How does a protein grip a surface where small side chains, exposed hydrophobic groups and charges lie side by side? That is the problem posed by this largely helical site on toxin RelE1 from Devosia. Our binder, a nanobody, has to cover the nonpolar parts without stranding the polar ones.

Target sequence: MPHLAYTDQALRDLQRLRAFLLVKNLRAAARAGETILSYLDALETAPEIGRPLDAKRRELVIPFSNGGYVALYEYLPLENLIVVQSIRHQNEISGG

Starting nanobody: QVQLVESGGGLVQAGGSLRLSCAASGFSISSAWSHWYRQAPGKEREWVAAIHWIGGITHYADSVKGRFTISRDNAKNTVYLQMNSLKPEDTAVYYCNVNQYEGGIRIGDYWGQGTQVTVSA

Predicted complex (target, then binder):
């Protein structure tokens, strides 16, 4: 079972997303956090759950409420490793 | 006390269909990631499909997309795998795996005994 690791960017993304949600709705922030964590944890069990983006990277869509989150990750089977590179709210990238 | 029991396997001709069931007891699947895996003779176990407890969102391995459908019935505490357009390459022992969560943290990892699916040419 591969190990799940996070880049510094991914950790900053998690903190930013948590902070954004707490401003809007405390209950929704808790539920979103649990959902995100359960999806990221599933990568250890099923590394191919995300859709392929290119030769090495995959994109994990994490549905939540009327939107969701997208995690970019790399599965490195020879190193028995999964690296979460970034996490964004689905609407963040469309606004740039 | 936790138990997963798979059923519905058997022998089927290529192009045919089977529906696998995974009945859970001792915990509720309503807060669990549920998965199907399969293992062909002499090969490593491979992931087939997953369903998350929120919204019933499903995911599939590329080799089965469009042919297999994972589903669940919370009232019966049962996970299903509908397998259509079966190919000889789908021949394997199919395993149910359920990961139980609390507060986003995995607290259980349960496996069934498996059910044999054999697809003849």
């Amino acid at each position: 079972m591969p190990h799940l690791a996070y880049t510094d960017q991914a950790l900053r993304d998690l903190q930013r997303l948590r902070a954004f949600l707490l401003v809007k709705n405390l209950r929704a922030a808790a539920r979103a956090g649990e959902t995100i964590l359960s999806y990221l944890d599933a990568l250890e069990t099923a590394p191919e759950i995300g859709r392929p983006l290119d030769a090495k990277r995959r994109e994990l869509v994490i549905p939540f409420s009327n939107g969701g989150y997208v995690a970019l990750y790399e599965y490195l089977p020879l190193e028995n490793l999964i690296v979460v590179q970034s996490i964004r709210h689905q609407n963040e990238i469309s606004g740039g | 006390q936790v138990q997963l029991v798979e059923s519905g396997g058997g022998l089927v001709q290529a192009g045919g269909s089977l529906r696998l069931s995974c009945a859970a007891s001792g915990f509720s699947i309503s807060s669990a990631w549920s998965h199907w895996y399969r293992q062909a003779p002499g090969k490593e176990r491979e992931w087939v499909a997953a369903i998350h407890w929120i919204g019933g969102i499903t995911h599939y391995a590329d080799s089965v997309k469009g042919r297999f459908t994972i589903s669940r019935d919370n009232a019966k505490n049962t996970v299903y795998l509908q397998m259509n357009s079966l190919k000889p390459e789908d021949t394997a022992v199919y395993y149910c795996n359920v990961n139980q969560y609390e507060g986003g943290i995995r607290i259980g990892d349960y496996w069934g005994q498996g059910t044999q699916v054999t697809v003849s040419a």

Numbering is sequential along each chain and follows no antibody scheme. All the structures here are predictions, and every verdict on binding is computed from them, with nothing measured. Each design is made from, and compared with, the best so far, which we call the working design.

Problem: Would you expect p.Tyr101Leu to help the binder engage the target?

Solution: No, it is predicted to hinder engagement severely. Tyr101, in the binder's CDR3 loop, lies against target Ser38 and Asp41 and hydrogen-bonds to the aspartate. With leucine, the binder cannot be placed reliably. Both ring and hydroxyl are gone, and either loss could be responsible. We keep tyrosine.

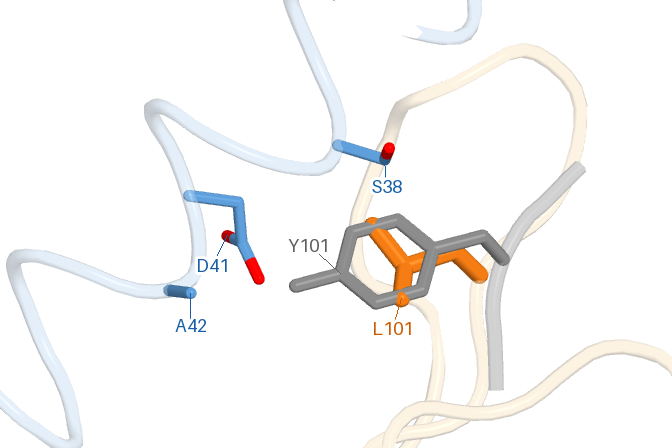
The p.Tyr101Leu mutation near target Ser38, Asp41 and Ala42, with the old side chain gray, the new one orange and target residues blue. Only one of the repeated predictions is pictured each time, with dashes for its possible hydrogen bonds; only those that persist from model to model count as bonds in the text.

Problem: Where does a design with p.Trp33Phe and p.Asp109Thr stand relative to the working design?

Solution: Ahead, in predicted binding. Trp33, in CDR1, covers target Ser38, Tyr39, Ala42 and Ile49 and hydrogen-bonds to the Ser38 backbone. Phenylalanine gives up that bond and Ile49 but keeps the rest. Binder His59 now touches and hydrogen-bonds to target Tyr39, and framework Tyr37 gains a hydrogen bond to target Thr45, while binder Arg106 loses its own.

The smaller ring may let its neighbours settle closer. Position 109, in CDR3, makes no lasting contact either way, but this design cannot apportion the credit. Both mutations enter the working design.

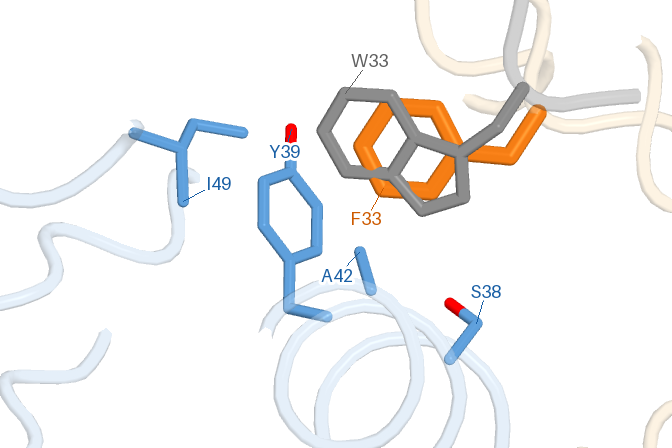
The p.Trp33Phe mutation beside target Ser38, Tyr39, Ala42 and Ile49.

Problem: Where does the combination of p.Phe33Val and p.Ala50Ile land?

Solution: Far below the working design, by prediction. Valine removes the ring covering target Ser38, Tyr39 and Ala42, while isoleucine enlarges a CDR2 residue that only grazed target Ile49. No dependable complex emerges. A gap at one position or crowding at the other could explain it, and neither mutation is kept.

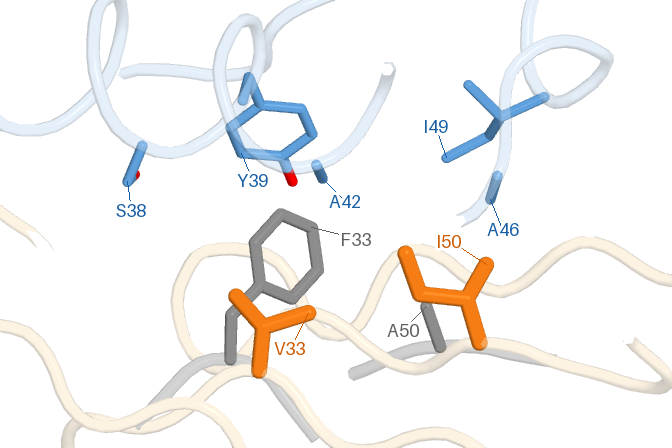
The p.Phe33Val and p.Ala50Ile mutations with target Ser38, Tyr39, Ala42, Ala46 and Ile49.

Problem: Does p.Phe33Met weaken or strengthen the association?

Solution: It weakens the predicted association greatly. Methionine still reaches target Tyr39 and Ala42 but leaves Ser38, and binder Tyr37 loses its added bond to target Thr45. A new contact from binder Ile54 to target Thr35 does not compensate. A flexible hydrophobic chain seems a poor substitute for a flat ring, so Phe33 stays.

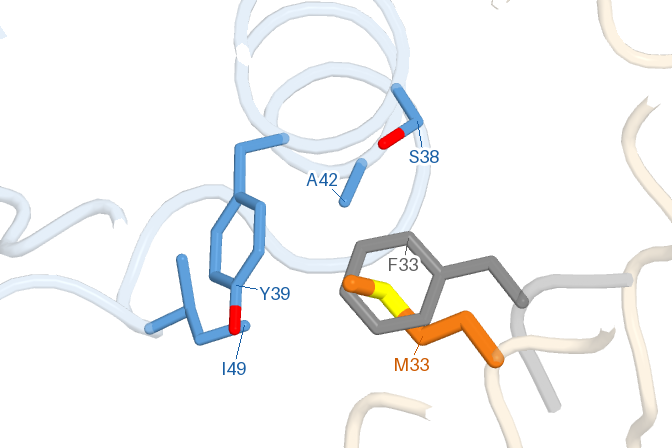
The p.Phe33Met mutation beside target Ser38, Tyr39, Ala42 and Ile49.

Problem: Should p.Trp53Arg together with p.Tyr101Arg help the binder engage?

Solution: No, the modelled binding is far poorer. Binder Trp53, in CDR2, and Tyr101 both rest on target Ser38. An arginine at 101 could in principle pair with target Asp41, but the model finds no convincing arrangement. Losing aromatic cover is a plausible cause, though we cannot say which mutation costs more. Both rings stay.

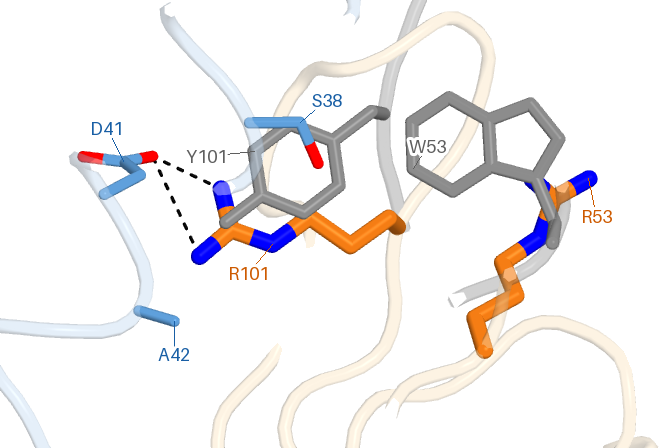
The p.Trp53Arg and p.Tyr101Arg mutations near target Ser38, Asp41 and Ala42.

Problem: Where do p.Phe33Tyr and p.Gly104Met together leave the binder?

Solution: Far behind the working design in predicted binding. Tyrosine adds a hydroxyl to the ring over target Ser38, Tyr39 and Ala42. Methionine replaces a CDR3 glycine that skims target Glu34, Leu37 and Ser38. The binder's placement becomes uncertain, perhaps because the hydroxyl lacks room or the loop needs glycine's small size and flexibility. We drop both.

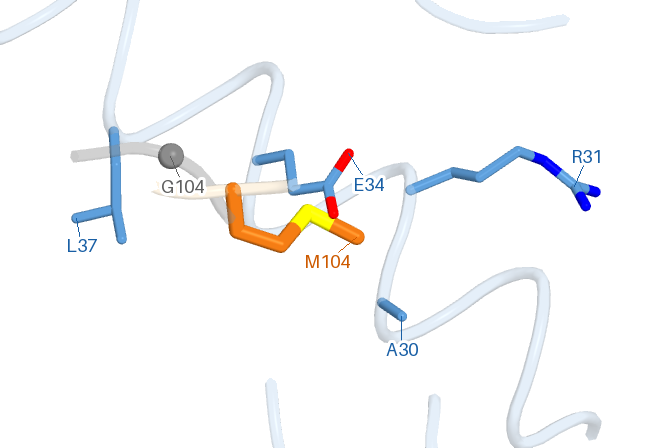
The p.Gly104Met mutation, with the variant laid onto the earlier design's pose, near target Ala30, Arg31, Glu34 and Leu37.

Problem: Does p.Ile57Ala land above or below the working design?

Solution: Above it, in the prediction. This CDR2 residue touches target Pro63 as either isoleucine or alanine, and with alanine, binder His59 reaches the proline too. Trimming the branched side chain probably makes room for a closer fit. Ala57 joins the working design.

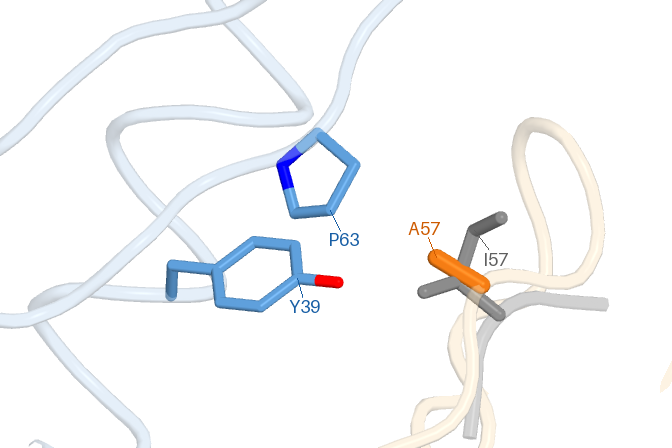
The p.Ile57Ala mutation near target Tyr39 and Pro63.

Problem: Does p.Gly103Ala loosen or tighten the association?

Solution: Neither, as modelled. Glycine and alanine at this CDR3 position both merely brush target Glu34 and Leu37, so the added methyl group apparently finds little to do. Gly103 stays.

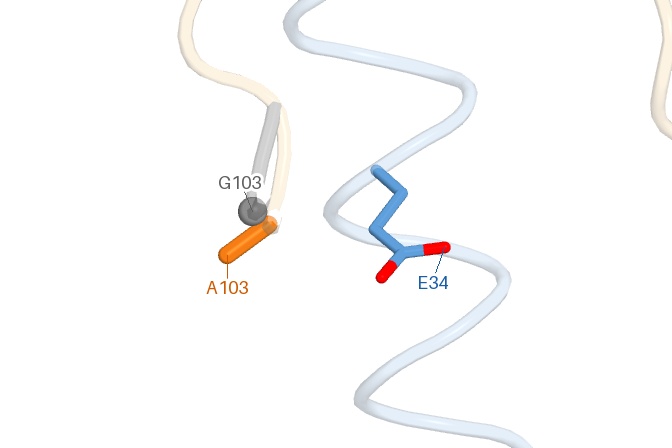
The p.Gly103Ala mutation near target Glu34.

Problem: Would you expect p.Phe33Thr to help engagement?

Solution: No, it should hinder it badly, the prediction says. Threonine is short, branched and partly polar, and probably cannot span target Ser38, Tyr39 and Ala42 as the ring does. No trustworthy binding geometry results, and we retain Phe33.

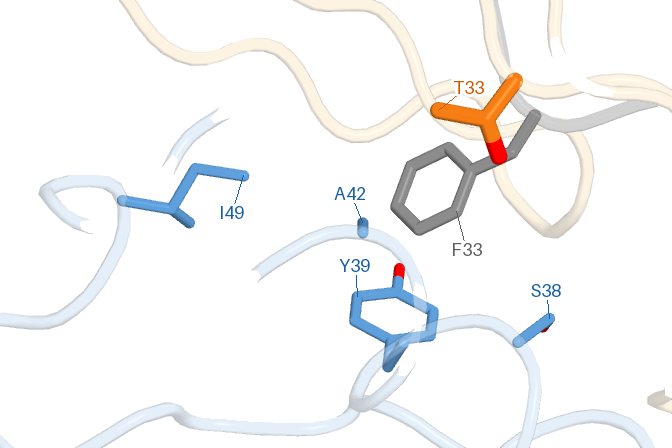
The p.Phe33Thr mutation beside target Ser38, Tyr39, Ala42 and Ile49.

Problem: Where does a design carrying p.His35Pro and p.Arg106Ser stand?

Solution: Far behind in computed binding. Arg106, in CDR3, forms salt bridges with target Asp41 and Glu44, whereas serine hardly reaches Asp41. Position 35, in CDR1, touches the target only lightly either way, but proline may distort the binder's backbone.

The interface also shifts. Binder Phe33 leaves target Ser38 and Tyr39 for Ala46 and Ile49, binder Ile54 meets target Thr35, and binder Tyr37 loses a hydrogen bond to target Thr45. Either mutation could drive this, and neither is kept.

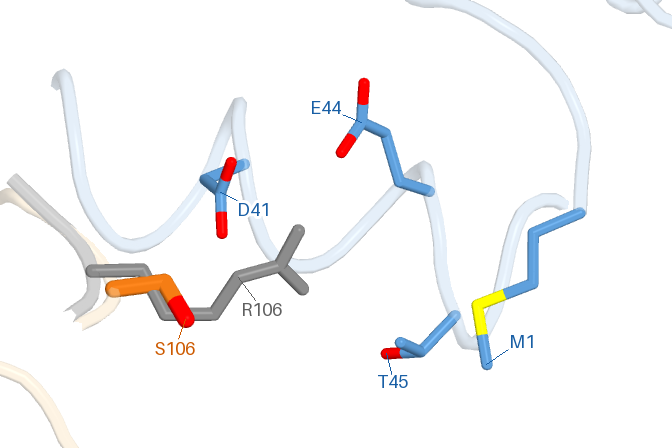
The p.Arg106Ser mutation with target Met1, Asp41, Glu44 and Thr45.

Problem: Where does p.Ile54Glu land relative to the working design?

Solution: Above it, according to the model. Ile54, in CDR2, leans on target Arg31 and Phe64. Glutamate keeps the Phe64 contact, adds target Thr35 and forms a salt bridge with Arg31. A nonpolar stem with a polar tip seems to suit this mixed patch. We carry Glu54 forward.

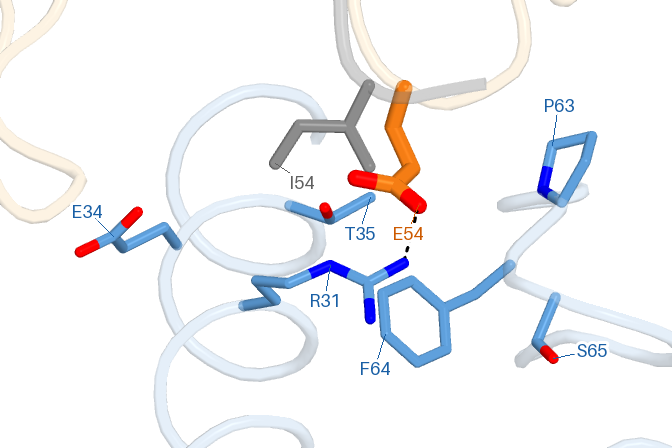
The p.Ile54Glu mutation among target Arg31, Glu34, Thr35, Pro63, Phe64 and Ser65.

Problem: With Glu54 in place, does p.Gly103Ala weaken or strengthen the association?

Solution: Again it does neither in the prediction. The alanine still makes only glancing contact with target Glu34 and Leu37, and the working design is unchanged.

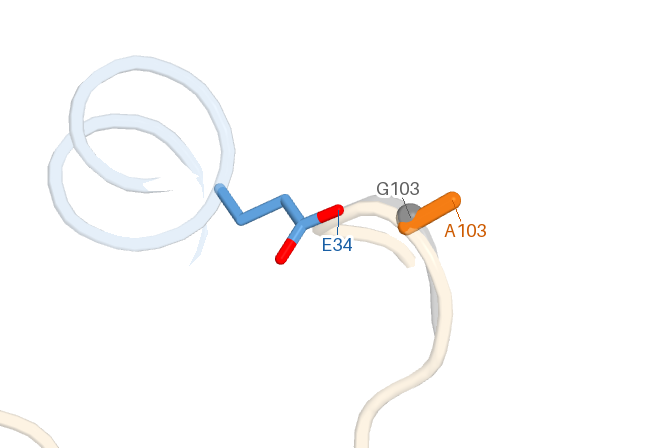
The p.Gly103Ala mutation in the Glu54 background, near target Glu34.

Problem: Should p.Gly103His help the binder engage?

Solution: No, predicted engagement seems unaffected. Histidine could hydrogen-bond to a carboxylate, yet it stays on the fringe of target Glu34 and Leu37. This position appears to tolerate bulk without using it, so we keep glycine.

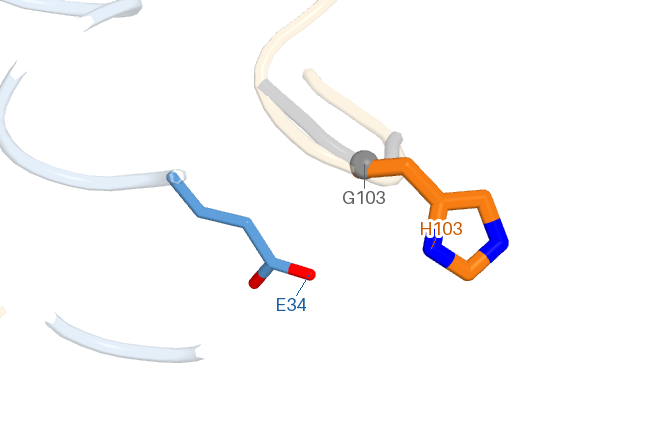
The p.Gly103His mutation near target Glu34.

Problem: Where does p.Phe33Trp stand against the working design?

Solution: Behind it in predicted binding. Tryptophan recovers its hydrogen bond to the target's Ser38 backbone and its contact with Ile49. But binder Tyr37 loses a bond to target Thr45, and binder His52 and Glu54 both lose target Thr35. The larger ring seems to gain its own contacts at its neighbours' expense. Here position 33 changes alone, which supports phenylalanine as a contributor to the earlier paired gain. Phe33 stays.

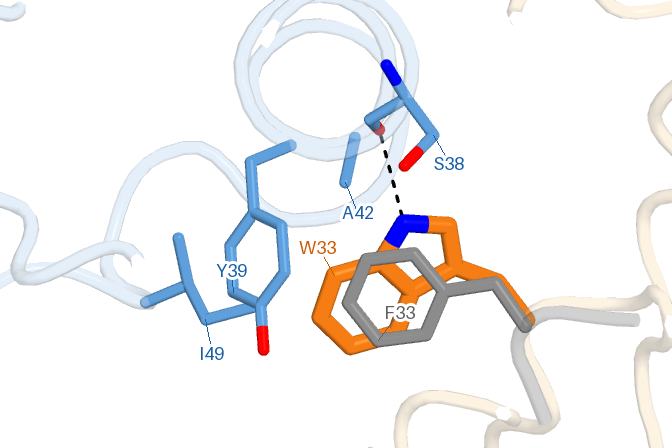
The p.Phe33Trp mutation beside target Ser38, Tyr39, Ala42 and Ile49.

Problem: Where does p.Ala57Ser land?

Solution: On par with the working design, as computed. Serine touches target Pro63 just as alanine does. Since alanine improved on isoleucine and serine matches it, small size probably matters more than polarity. We keep Ala57.

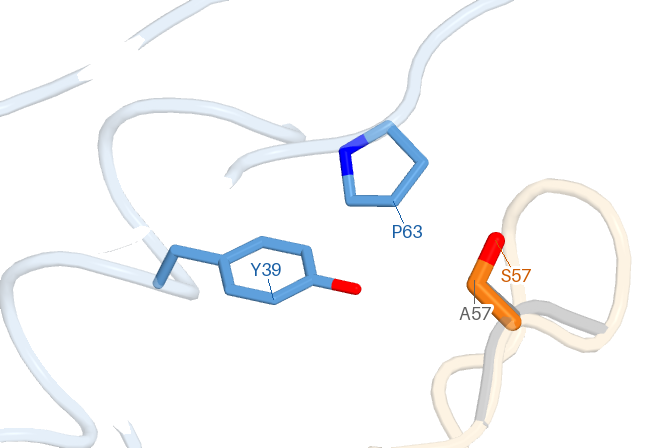
The p.Ala57Ser mutation near target Tyr39 and Pro63.

Problem: Does p.Glu54Gln weaken or strengthen the association?

Solution: It is predicted to do neither. Glutamine loses the salt bridge to target Arg31 but still lies against Thr35 and Phe64. Glutamate's advantage over isoleucine therefore probably owes more to shape and polarity than to charge. Glu54 remains.

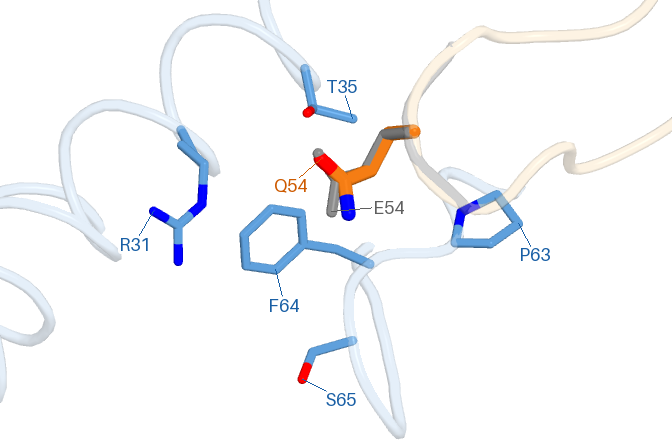
The p.Glu54Gln mutation among target Arg31, Thr35, Pro63, Phe64 and Ser65.

Problem: Would you expect p.Ile105Arg to help engagement?

Solution: No, modelled engagement is about the same. Neither side chain at this CDR3 position keeps a hold on the target, so the new charge has no evident partner there. Ile105 stays.

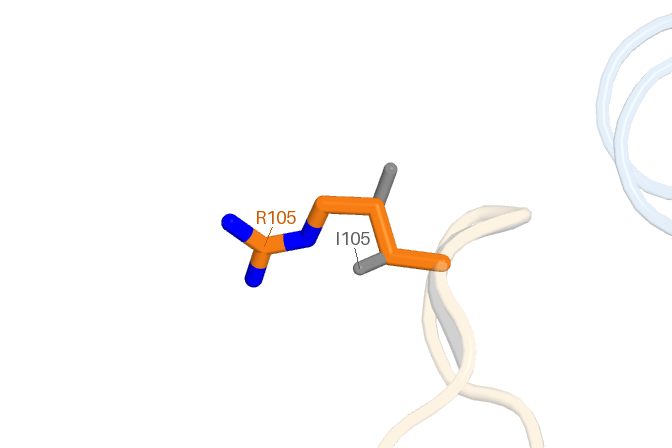
The p.Ile105Arg mutation, with no target residue close enough to be drawn.

Problem: Where does p.His59Met stand relative to the working design?

Solution: Behind it, by prediction. His59, in CDR2, hydrogen-bonds to target Tyr39 and nestles against Tyr39, Ile49 and Pro63. Methionine keeps contact with Tyr39 and Ile49 but loses the bond and the proline, and framework Trp47 lets go of target Glu48. A compact ring that can hydrogen-bond seems the better match, and we retain it.

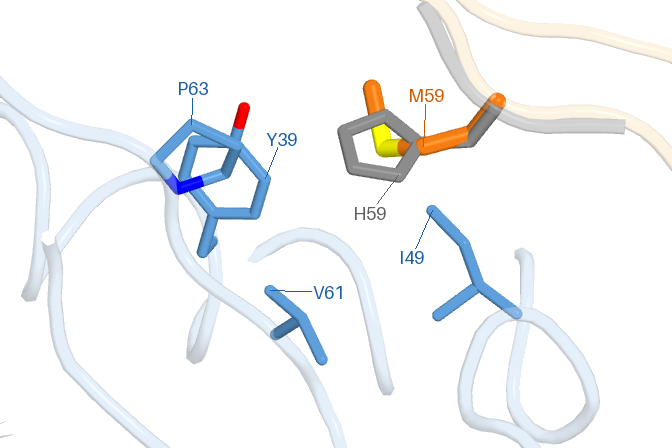
The p.His59Met mutation among target Tyr39, Ile49, Val61 and Pro63.

Problem: Where does p.Arg106Lys land?

Solution: About level with the working design in predicted binding. Lysine keeps the salt bridge to target Asp41, though it loses arginine's close packing there and the bridge to Glu44. A positive charge that reaches Asp41 may be enough. Arg106 stays.

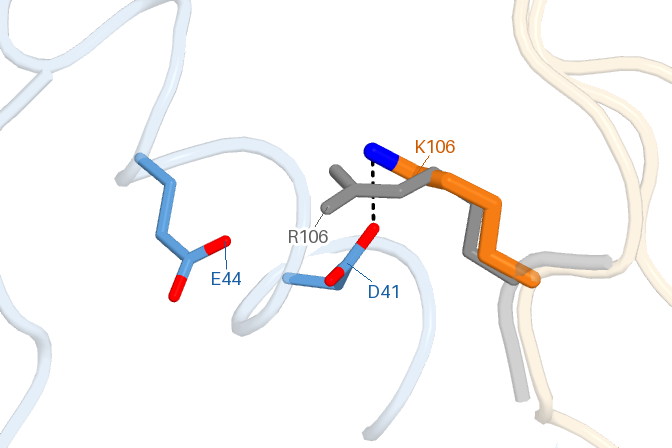
The p.Arg106Lys mutation near target Asp41 and Glu44.

The best design overall carries p.Trp33Phe, p.Ile54Glu, p.Ile57Ala and p.Asp109Thr. It is predicted to bind far better than the starting nanobody, and its interface is modelled with confidence.

Final sequence: QVQLVESGGGLVQAGGSLRLSCAASGFSISSAFSHWYRQAPGKEREWVAAIHWEGGATHYADSVKGRFTISRDNAKNTVYLQMNSLKPEDTAVYYCNVNQYEGGIRIGTYWGQGTQVTVSA

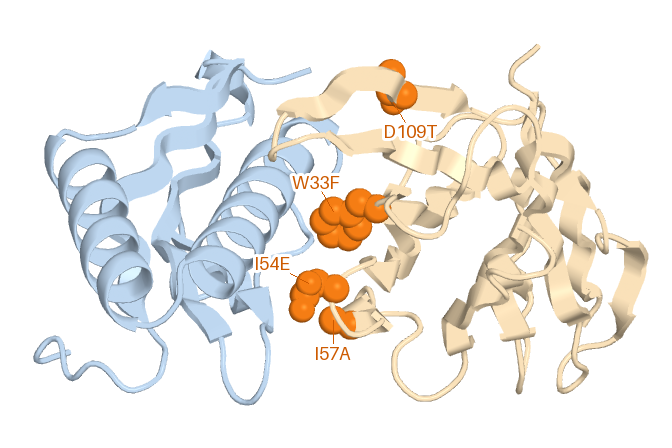
The whole final complex, with the target pale blue, the binder pale orange and the side chains that differ from the start as orange spheres.

So what does this target want from a binder? The predictions favor phenylalanine at binder position 33, over target Ser38, Tyr39 and Ala42, and hydrogen-bonding rings nearby: His59 at target Tyr39 and Tyr101 at target Asp41. They favor a small residue at binder position 57 beside target Pro63, and glutamate or glutamine at 54 against target Thr35 and Phe64. At binder position 106, arginine or lysine serves target Asp41.

Binder His52 and Trp53 at target Ser38, framework Tyr37 at target Thr45, and framework Trp47 over target Ala46, Glu48 and Ile49 complete the modelled interface, though none was varied alone. The substitutions tried at binder positions 103 and 105 make little difference.

The predictions argue against enlarging the binder's ring at 33 or giving it up, keeping a bulky branched residue at 57, and replacing His59 or Tyr101 with purely hydrophobic chains. Above all, they favor side chains that fit while letting their neighbours reach the target too.